# Mutating a minibinder against a DUF503 protein

The target is a DUF503 domain-containing protein from Actinomycetota, or possibly one domain of it.

Target sequence: MYAAALRLEIRIPEARSLKDKRRIVKGLMGSLAGAFPVAVSEVGFQDQWQRATLGAALVAPQAGQLERIIHSVQHALRERPDIELLEVGISYLEER

Starting binder: MKKKFEINVKQLIEDPDERSEKILEIAEILKKAPKDQKKAVKKAVKFLQKEAPKDLEITYKEI

Here is the predicted structure of the unmutated complex.
Amino acid sequence: MYAAALRLEIRIPEARSLKDKRRIVKGLMGSLAGAFPVAVSEVGFQDQWQRATLGAALVAPQAGQLERIIHSVQHALRERPDIELLEVGISYLEER
Amino acid sequence: MKKKFEINVKQLIEDPDERSEKILEIAEILKKAPKDQKKAVKKAVKFLQKEAPKDLEITYKEI
């Protein structure tokens, strides 16, 4: 059993207000959690309208499955025209 | 009520090692997750509860 934490640094260039940013981020989190077996939350830049740090957490029985899900999440983010993916940080945890 | 689950983390570790830091990182993400993500959150919490050292207690409660 493996776990990963993704740190997703994003920019939202078209957000015009904090309310607008929150709507976009909420939709993004729902899309990721609906398409992939991940838990997604906003963990940074909550008070800025063009930046967000999202955290995504997942578990998988095999490392290959974990890696495929991680790649799919990154691909889905890079395909979105309304956000810019600035950086991805990944932390891995293997069961003992 | 809006709460569908609650996660509490009790840490007695003064200087957590690298593995404990990763567990805490995942726990933070899960604690802040929107309440409609219960299935993914519960699965990850069970992994953390199994892997956490005894001075790091993670509890999960449905509301």

All structures and outcomes here are computed, so treat them as plausible estimates rather than measurements.

## 1. I26V + A33P

Problem: Binder I26 grazes target A3, A5, A57 and L93, while binder A33, in a loop, brushes target V40 and S41. How does I26V + A33P fare?

Solution: It ranks far worse than the start, with no reliably predicted complex. Valine may leave a gap or proline may distort the loop, but their effects cannot be separated.

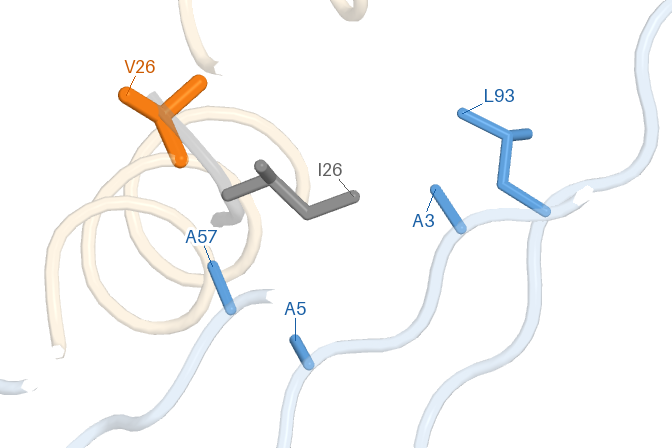
I26V overlaid on the earlier pose near target A3, A5, A57 and L93, with the old side chain gray, the new one orange and target residues blue. The close-ups each come from a single predicted structure, whose polar contacts are dashed; a bond that most other predictions lack is treated as absent in the text.

## 2. A44V

Problem: A44, in the binder's second helix, only just reaches target V59. What does A44V do?

Solution: It is predicted to strengthen binding, and this candidate becomes the current lead. V44 rests against target A57, L58 and V59, so its extra methyl groups probably fill spare room over this hydrophobic strand.

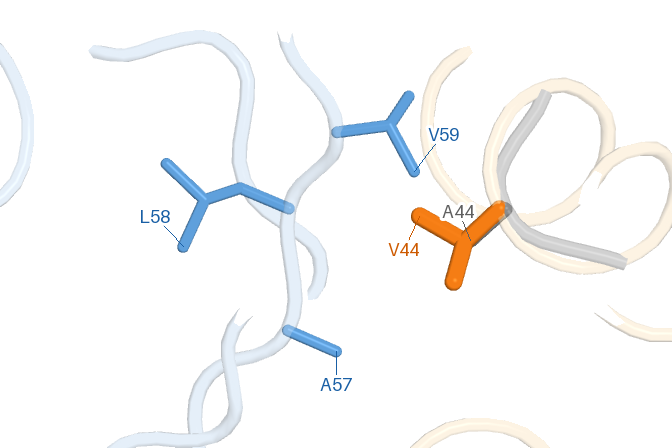
A44V beside target A57, L58 and V59.

## 3. S20T + K31I

Problem: S20 and K31, in the binder's first helix, make no consistent target contact. Does S20T + K31I matter?

Solution: The pair ranks better and is carried forward. Neither new residue engages the target, so contacts do not explain the gain.

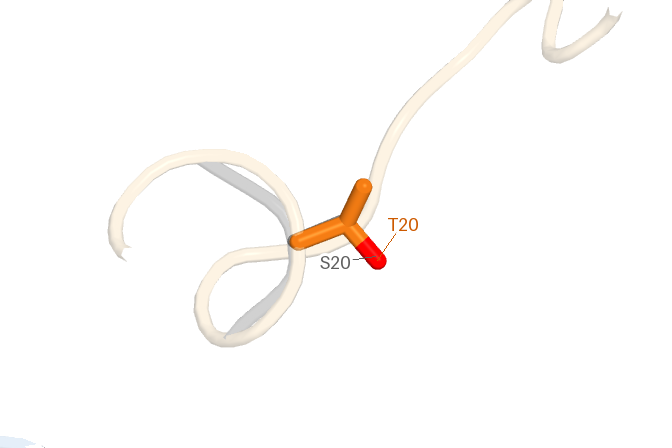
S20T, with no target residue close enough to draw.

## 4. E25Y + I26Y + K32W + P34E

Problem: Binder E25 touches target A5 and hydrogen-bonds to target S91. Binder I26 and K32 meet target L93 and V43 respectively, and binder P34 skims target M29, V40 and S41. What follows from E25Y + I26Y + K32W + P34E?

Solution: The set is predicted to be severely damaging, and the binder's placement becomes uncertain. Three new aromatic side chains may crowd the first helix against the target's strands.

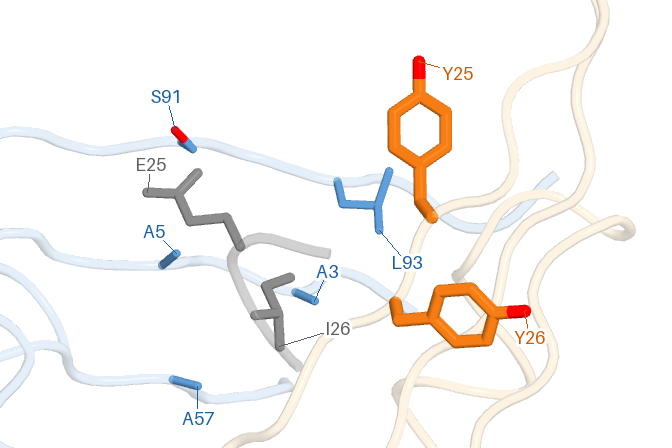
E25Y and I26Y overlaid on the earlier pose near target A3, A5, A57, S91 and L93.

## 5. E51Y

Problem: E51, in the binder's second helix, lies against the like-charged target E95 and hydrogen-bonds to the backbone of target R96. How does E51Y compare?

Solution: It ranks far worse than the current lead, and no dependable pose emerges. Tyrosine removes the like charge but probably cannot reproduce glutamate's fit against the backbone.

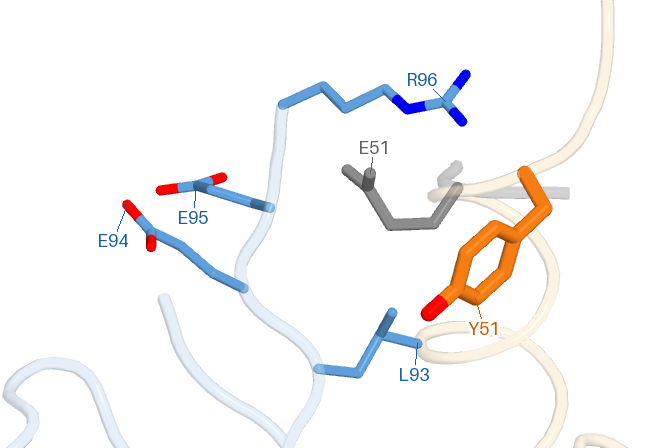
E51Y overlaid on the earlier pose near target L93, E94, E95 and R96.

## 6. E51Q

Problem: Binder E51 still contacts target E95 and R96. What about E51Q, neutral and similar in size?

Solution: This is computed to be highly unfavorable. Q51 only grazes target E94 and E95, the backbone hydrogen bond disappears, and binder Q37 stops packing against target V40. A carboxylate, the stronger hydrogen-bond acceptor, seems worth the nearby repulsion.

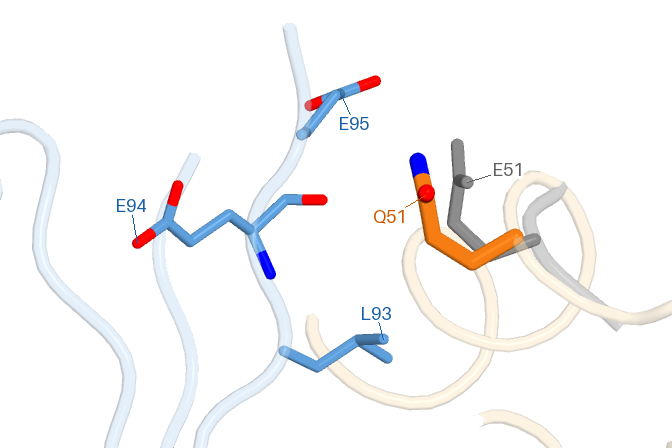
E51Q near target L93, E94 and E95, with the old binder overlaid on the new pose.

## 7. M1G + I13S + P16N + Y60F

Problem: Binder loop residues M1, I13 and P16 and strand residue Y60 have no lasting target contacts. What does M1G + I13S + P16N + Y60F change?

Solution: The set is predicted to be advantageous and joins the current lead. The new residues also stay off the target, while binder F47 gains contact with target Y2 and binder I26 loses target L93. No single mutation can be credited.

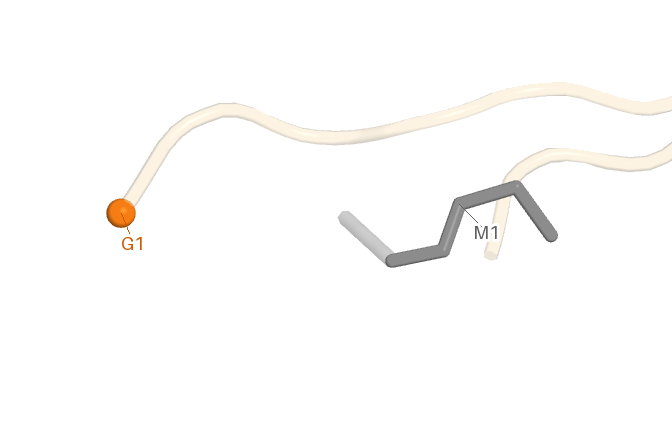
M1G, with the old binder overlaid on the new pose and no target residue nearby.

## 8. R19W + I29Y + A33K + A40E

Problem: Binder R19 contacts target L93, E94 and R96. Binder I29 covers target A5, G55, A56 and A57, its backbone hydrogen-bonding to target S41. Binder A33 brushes target V40 and S41, and binder A40 meets target A39. How does R19W + I29Y + A33K + A40E rank?

Solution: Far worse, with no trustworthy placement. Larger side chains at binder positions 29, 33 and 40 may lack room, though none is tested alone.

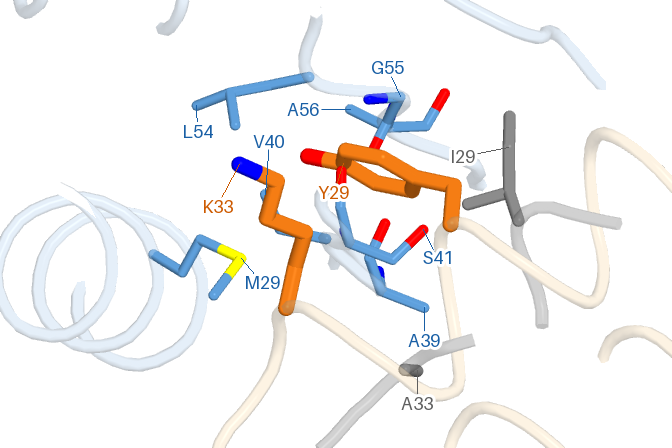
I29Y and A33K overlaid on the earlier pose near target V40, S41, G55 and A56.

## 9. I23Y

Problem: I23, in the binder's first helix, leans on target L93. What happens with I23Y?

Solution: Binding is predicted to weaken. Y23 keeps that contact, and binder I26 and E28 gain others. However, binder R19 loses target L93 and its hydrogen bond to target E94, and binder I29 loses target A5. The ring probably shifts the helix.

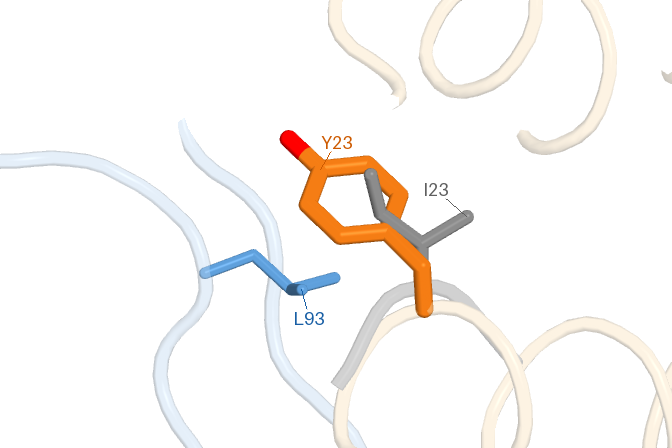
I23Y beside target L93.

## 10. R19S + K32Q + V44L + E51D

Problem: Binder R19 and E51 together hold target residues 93–96, binder K32 meets target V43, and binder V44 covers target residues 57–59. What is the effect of R19S + K32Q + V44L + E51D?

Solution: The candidate ranks far worse. In the binder, L44 keeps valine's partners, but S19 and Q32 make only glancing contact, and D51 stays beside target E95. The shorter residues at 19 and 51 both lose hydrogen bonds to the target backbone, a plausible cause.

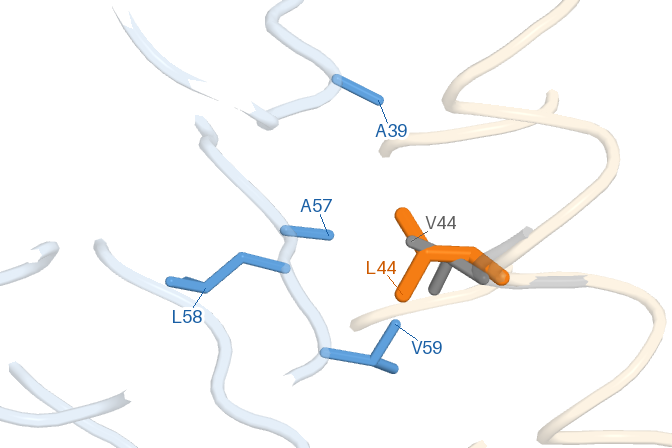
V44L beside target A39, A57, L58 and V59.

## 11. R19Q

Problem: Binder R19 lies against target L93 and the like-charged target R96, and hydrogen-bonds to the backbone of target E94. How does the neutral R19Q fare?

Solution: It is computed to be unfavorable. Q19 keeps the packing but loses the hydrogen bond, while binder K22 loses target L93 and binder I29 loses target A5. Arginine's reach may outweigh the repulsion.

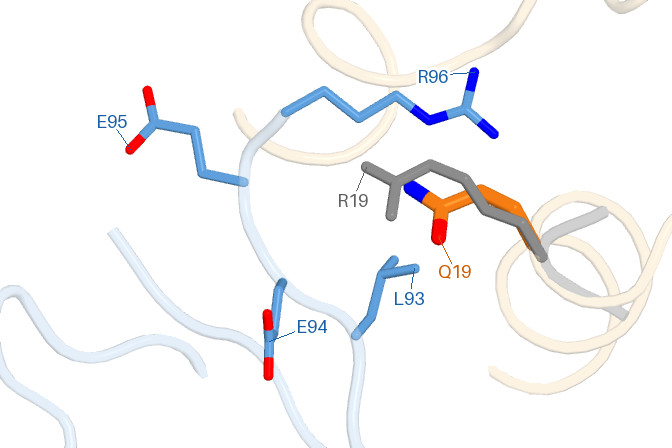
R19Q beside target L93, E94, E95 and R96.

## 12. K22Y + I23E + E25D + A40Y

Problem: Binder K22 and I23 touch target L93, binder K22 and E25 hydrogen-bond to target Y92 and S91 respectively, and binder A40 meets target A39. What does K22Y + I23E + E25D + A40Y do?

Solution: It is predicted to be very damaging, leaving no convincing complex. A charge against leucine, a shortened hydrogen-bond partner and a ring replacing alanine could each contribute.

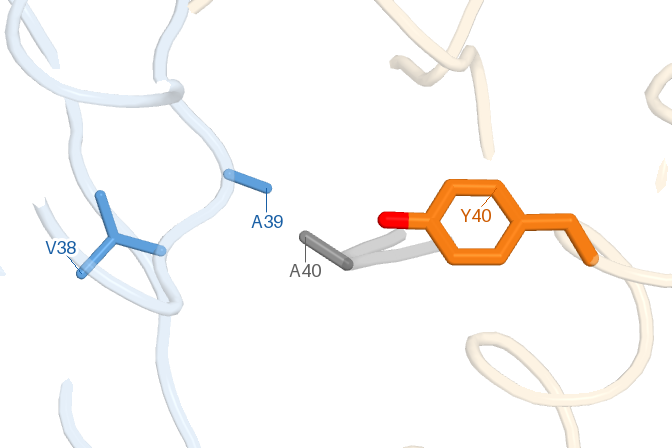
A40Y overlaid on the earlier pose near target V38 and A39.

## 13. K22Q

Problem: Binder K22 hydrogen-bonds to the backbone of target Y92 and rests on target L93. Does K22Q make a difference?

Solution: It is predicted to be tolerated, ranking about level, and is not adopted. Q22 keeps both interactions, though binder K43 loses target V59. The positive charge appears dispensable.

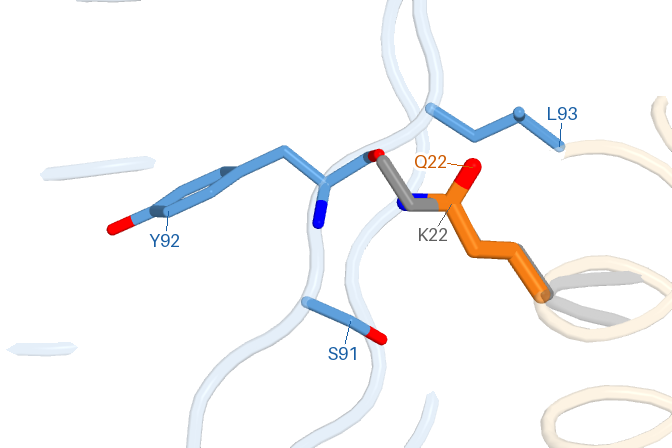
K22Q beside target S91, Y92 and L93.

## 14. V44I + E51D

Problem: Binder V44 covers target A57, L58 and V59, and binder E51 contacts target E95 and R96. How does V44I + E51D compare?

Solution: The pair ranks worse. I44 keeps the same partners, and D51 retains the bond to target R96 but no longer presses against target E95. Either extra bulk or shorter reach could be responsible.

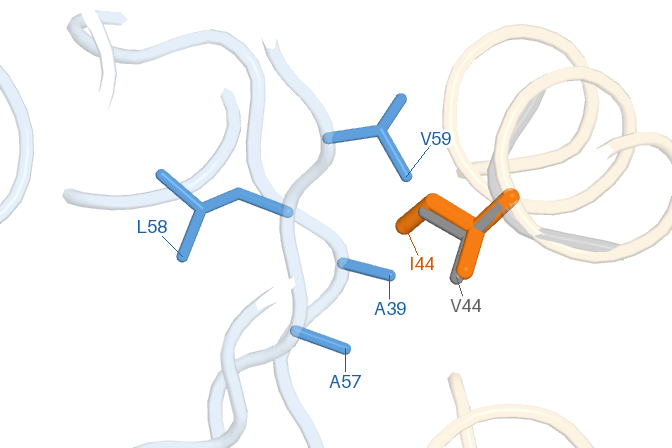
V44I beside target A39, A57, L58 and V59.

## 15. L30Y

Problem: L30, in the binder's first helix, lightly contacts target A39 and A57. What does L30Y bring?

Solution: It is predicted to weaken binding greatly. Yet Y30 packs against both residues and hydrogen-bonds to the backbone of target A57. Binder I26 gains target L93, but binder K22 loses it and binder F47 loses target Y2. Accommodating the ring may disturb the wider fit.

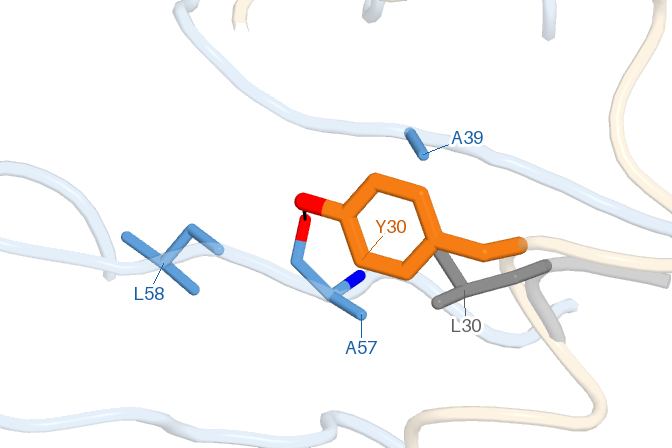
L30Y beside target A39, A57 and L58.

## 16. R19D + F47L

Problem: Binder R19 contacts target L93, E94 and R96. F47, in the binder's second helix, nestles among target M1, Y2, A3, V59, L93 and E95. What follows from R19D + F47L?

Solution: The result is computed to be strongly unfavorable. D19 keeps only target L93, and L47 only target M1 and V59. Binder E51 also loses its hydrogen bond. Leucine probably cannot span the ring's patch, though both mutations may matter.

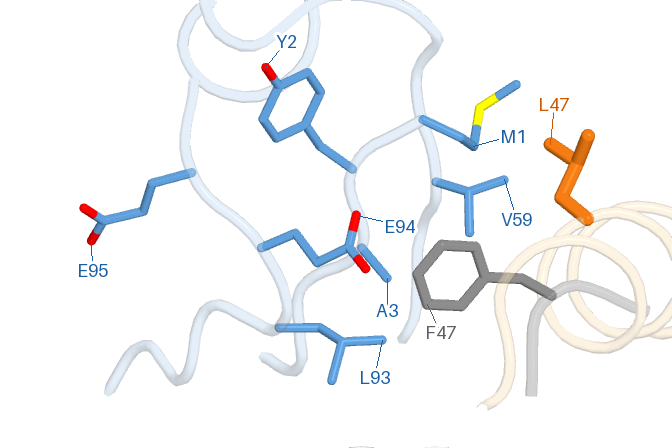
F47L among target M1, Y2, A3, V59, L93 and E95.

## 17. E25I + A33L + P34H + F47Y

Problem: Binder E25 contacts target A5 and S91, binder A33 and P34 skim target V40 and S41, and binder F47 fills the patch around target V59. How does E25I + A33L + P34H + F47Y fare?

Solution: It ranks far worse, and its pose is unresolved. Isoleucine cannot make glutamate's hydrogen bond, and the bulkier loop or added hydroxyl may fit poorly.

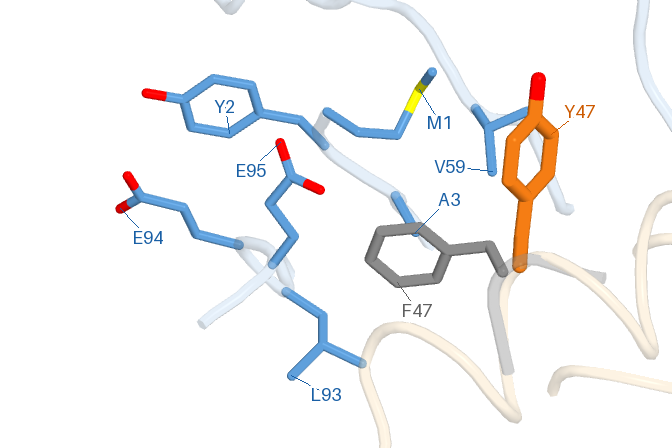
F47Y overlaid on the earlier pose near target M1, Y2, A3, V59 and L93.

## 18. K54D

Problem: Binder K54 sits in a loop without consistent target contact. What does the charge reversal K54D do?

Solution: Predicted binding is essentially unchanged, and the current lead keeps lysine. D54 also stays off the target, which probably explains the tolerance.

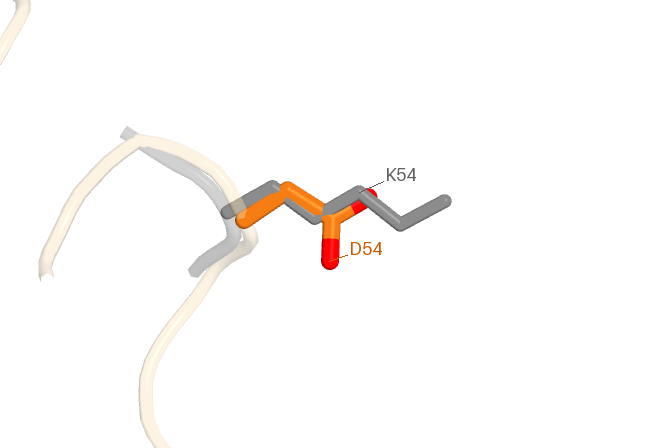
K54D, with no target residue close enough to draw.

## 19. R19E + E25N + V41Q + F47L

Problem: Binder R19 and E25 hydrogen-bond to target E94 and S91 respectively, binder V41 grazes target A39, and binder F47 bridges both ends of the target chain. How does R19E + E25N + V41Q + F47L rank?

Solution: It ranks far worse. E19 keeps its hydrogen bond and Q41 still grazes target A39, but N25 loses its bond and L47 loses target Y2, L93 and E95. A looser hold on the target's C-terminal segment may be the cause.

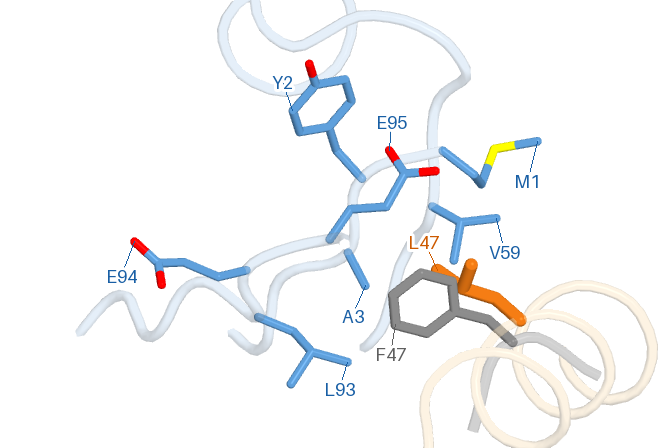
F47L beside target M1, Y2, A3, V59, L93 and E95.

## The final design and what the target favors

The best design comes from candidate 7 and ranks far better than the start. It carries M1G + I13S + P16N + S20T + K31I + A44V + Y60F, and its interface is confidently predicted.

Final binder: GKKKFEINVKQLSEDNDERTEKILEIAEILIKAPKDQKKAVKKVVKFLQKEAPKDLEITFKEI

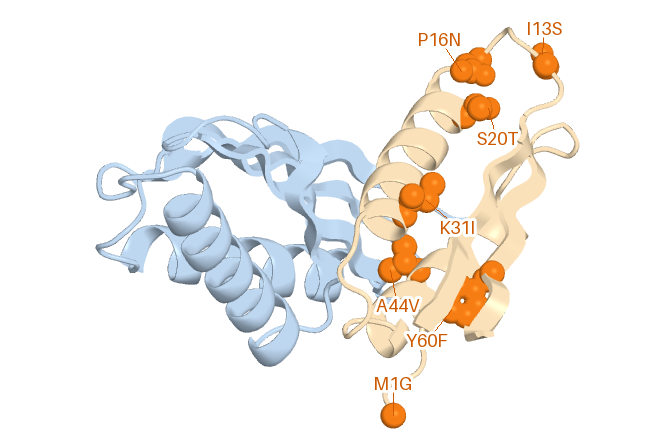
The final complex, with the target pale blue, the binder pale orange and the mutated side chains as orange spheres.

The predictions favor closely fitted hydrophobic side chains over the target's strands: binder I29 on target A5 and residues 55–57, binder V44 on target residues 57–59, binder I23 on target L93, and binder F47 among target A3, V59 and L93. Valine at 44 is the only improvement isolated to one mutation.

Around this core, they favor long polar side chains, especially binder R19 and E51, which reach the target backbone despite nearby like charges. Binder position 22 accepts lysine or glutamine. Binder E25 and Q37 hydrogen-bond to target S91 and V40, and binder K50 forms a salt bridge with target E95, though none is tested alone.

The predictions argue against tyrosine at binder positions 23, 30 and 51, and glutamine at 19 or 51. Enlarging binder A40, altering the loop at 33–34 or replacing F47 also looks risky, although that evidence comes only from combined mutations.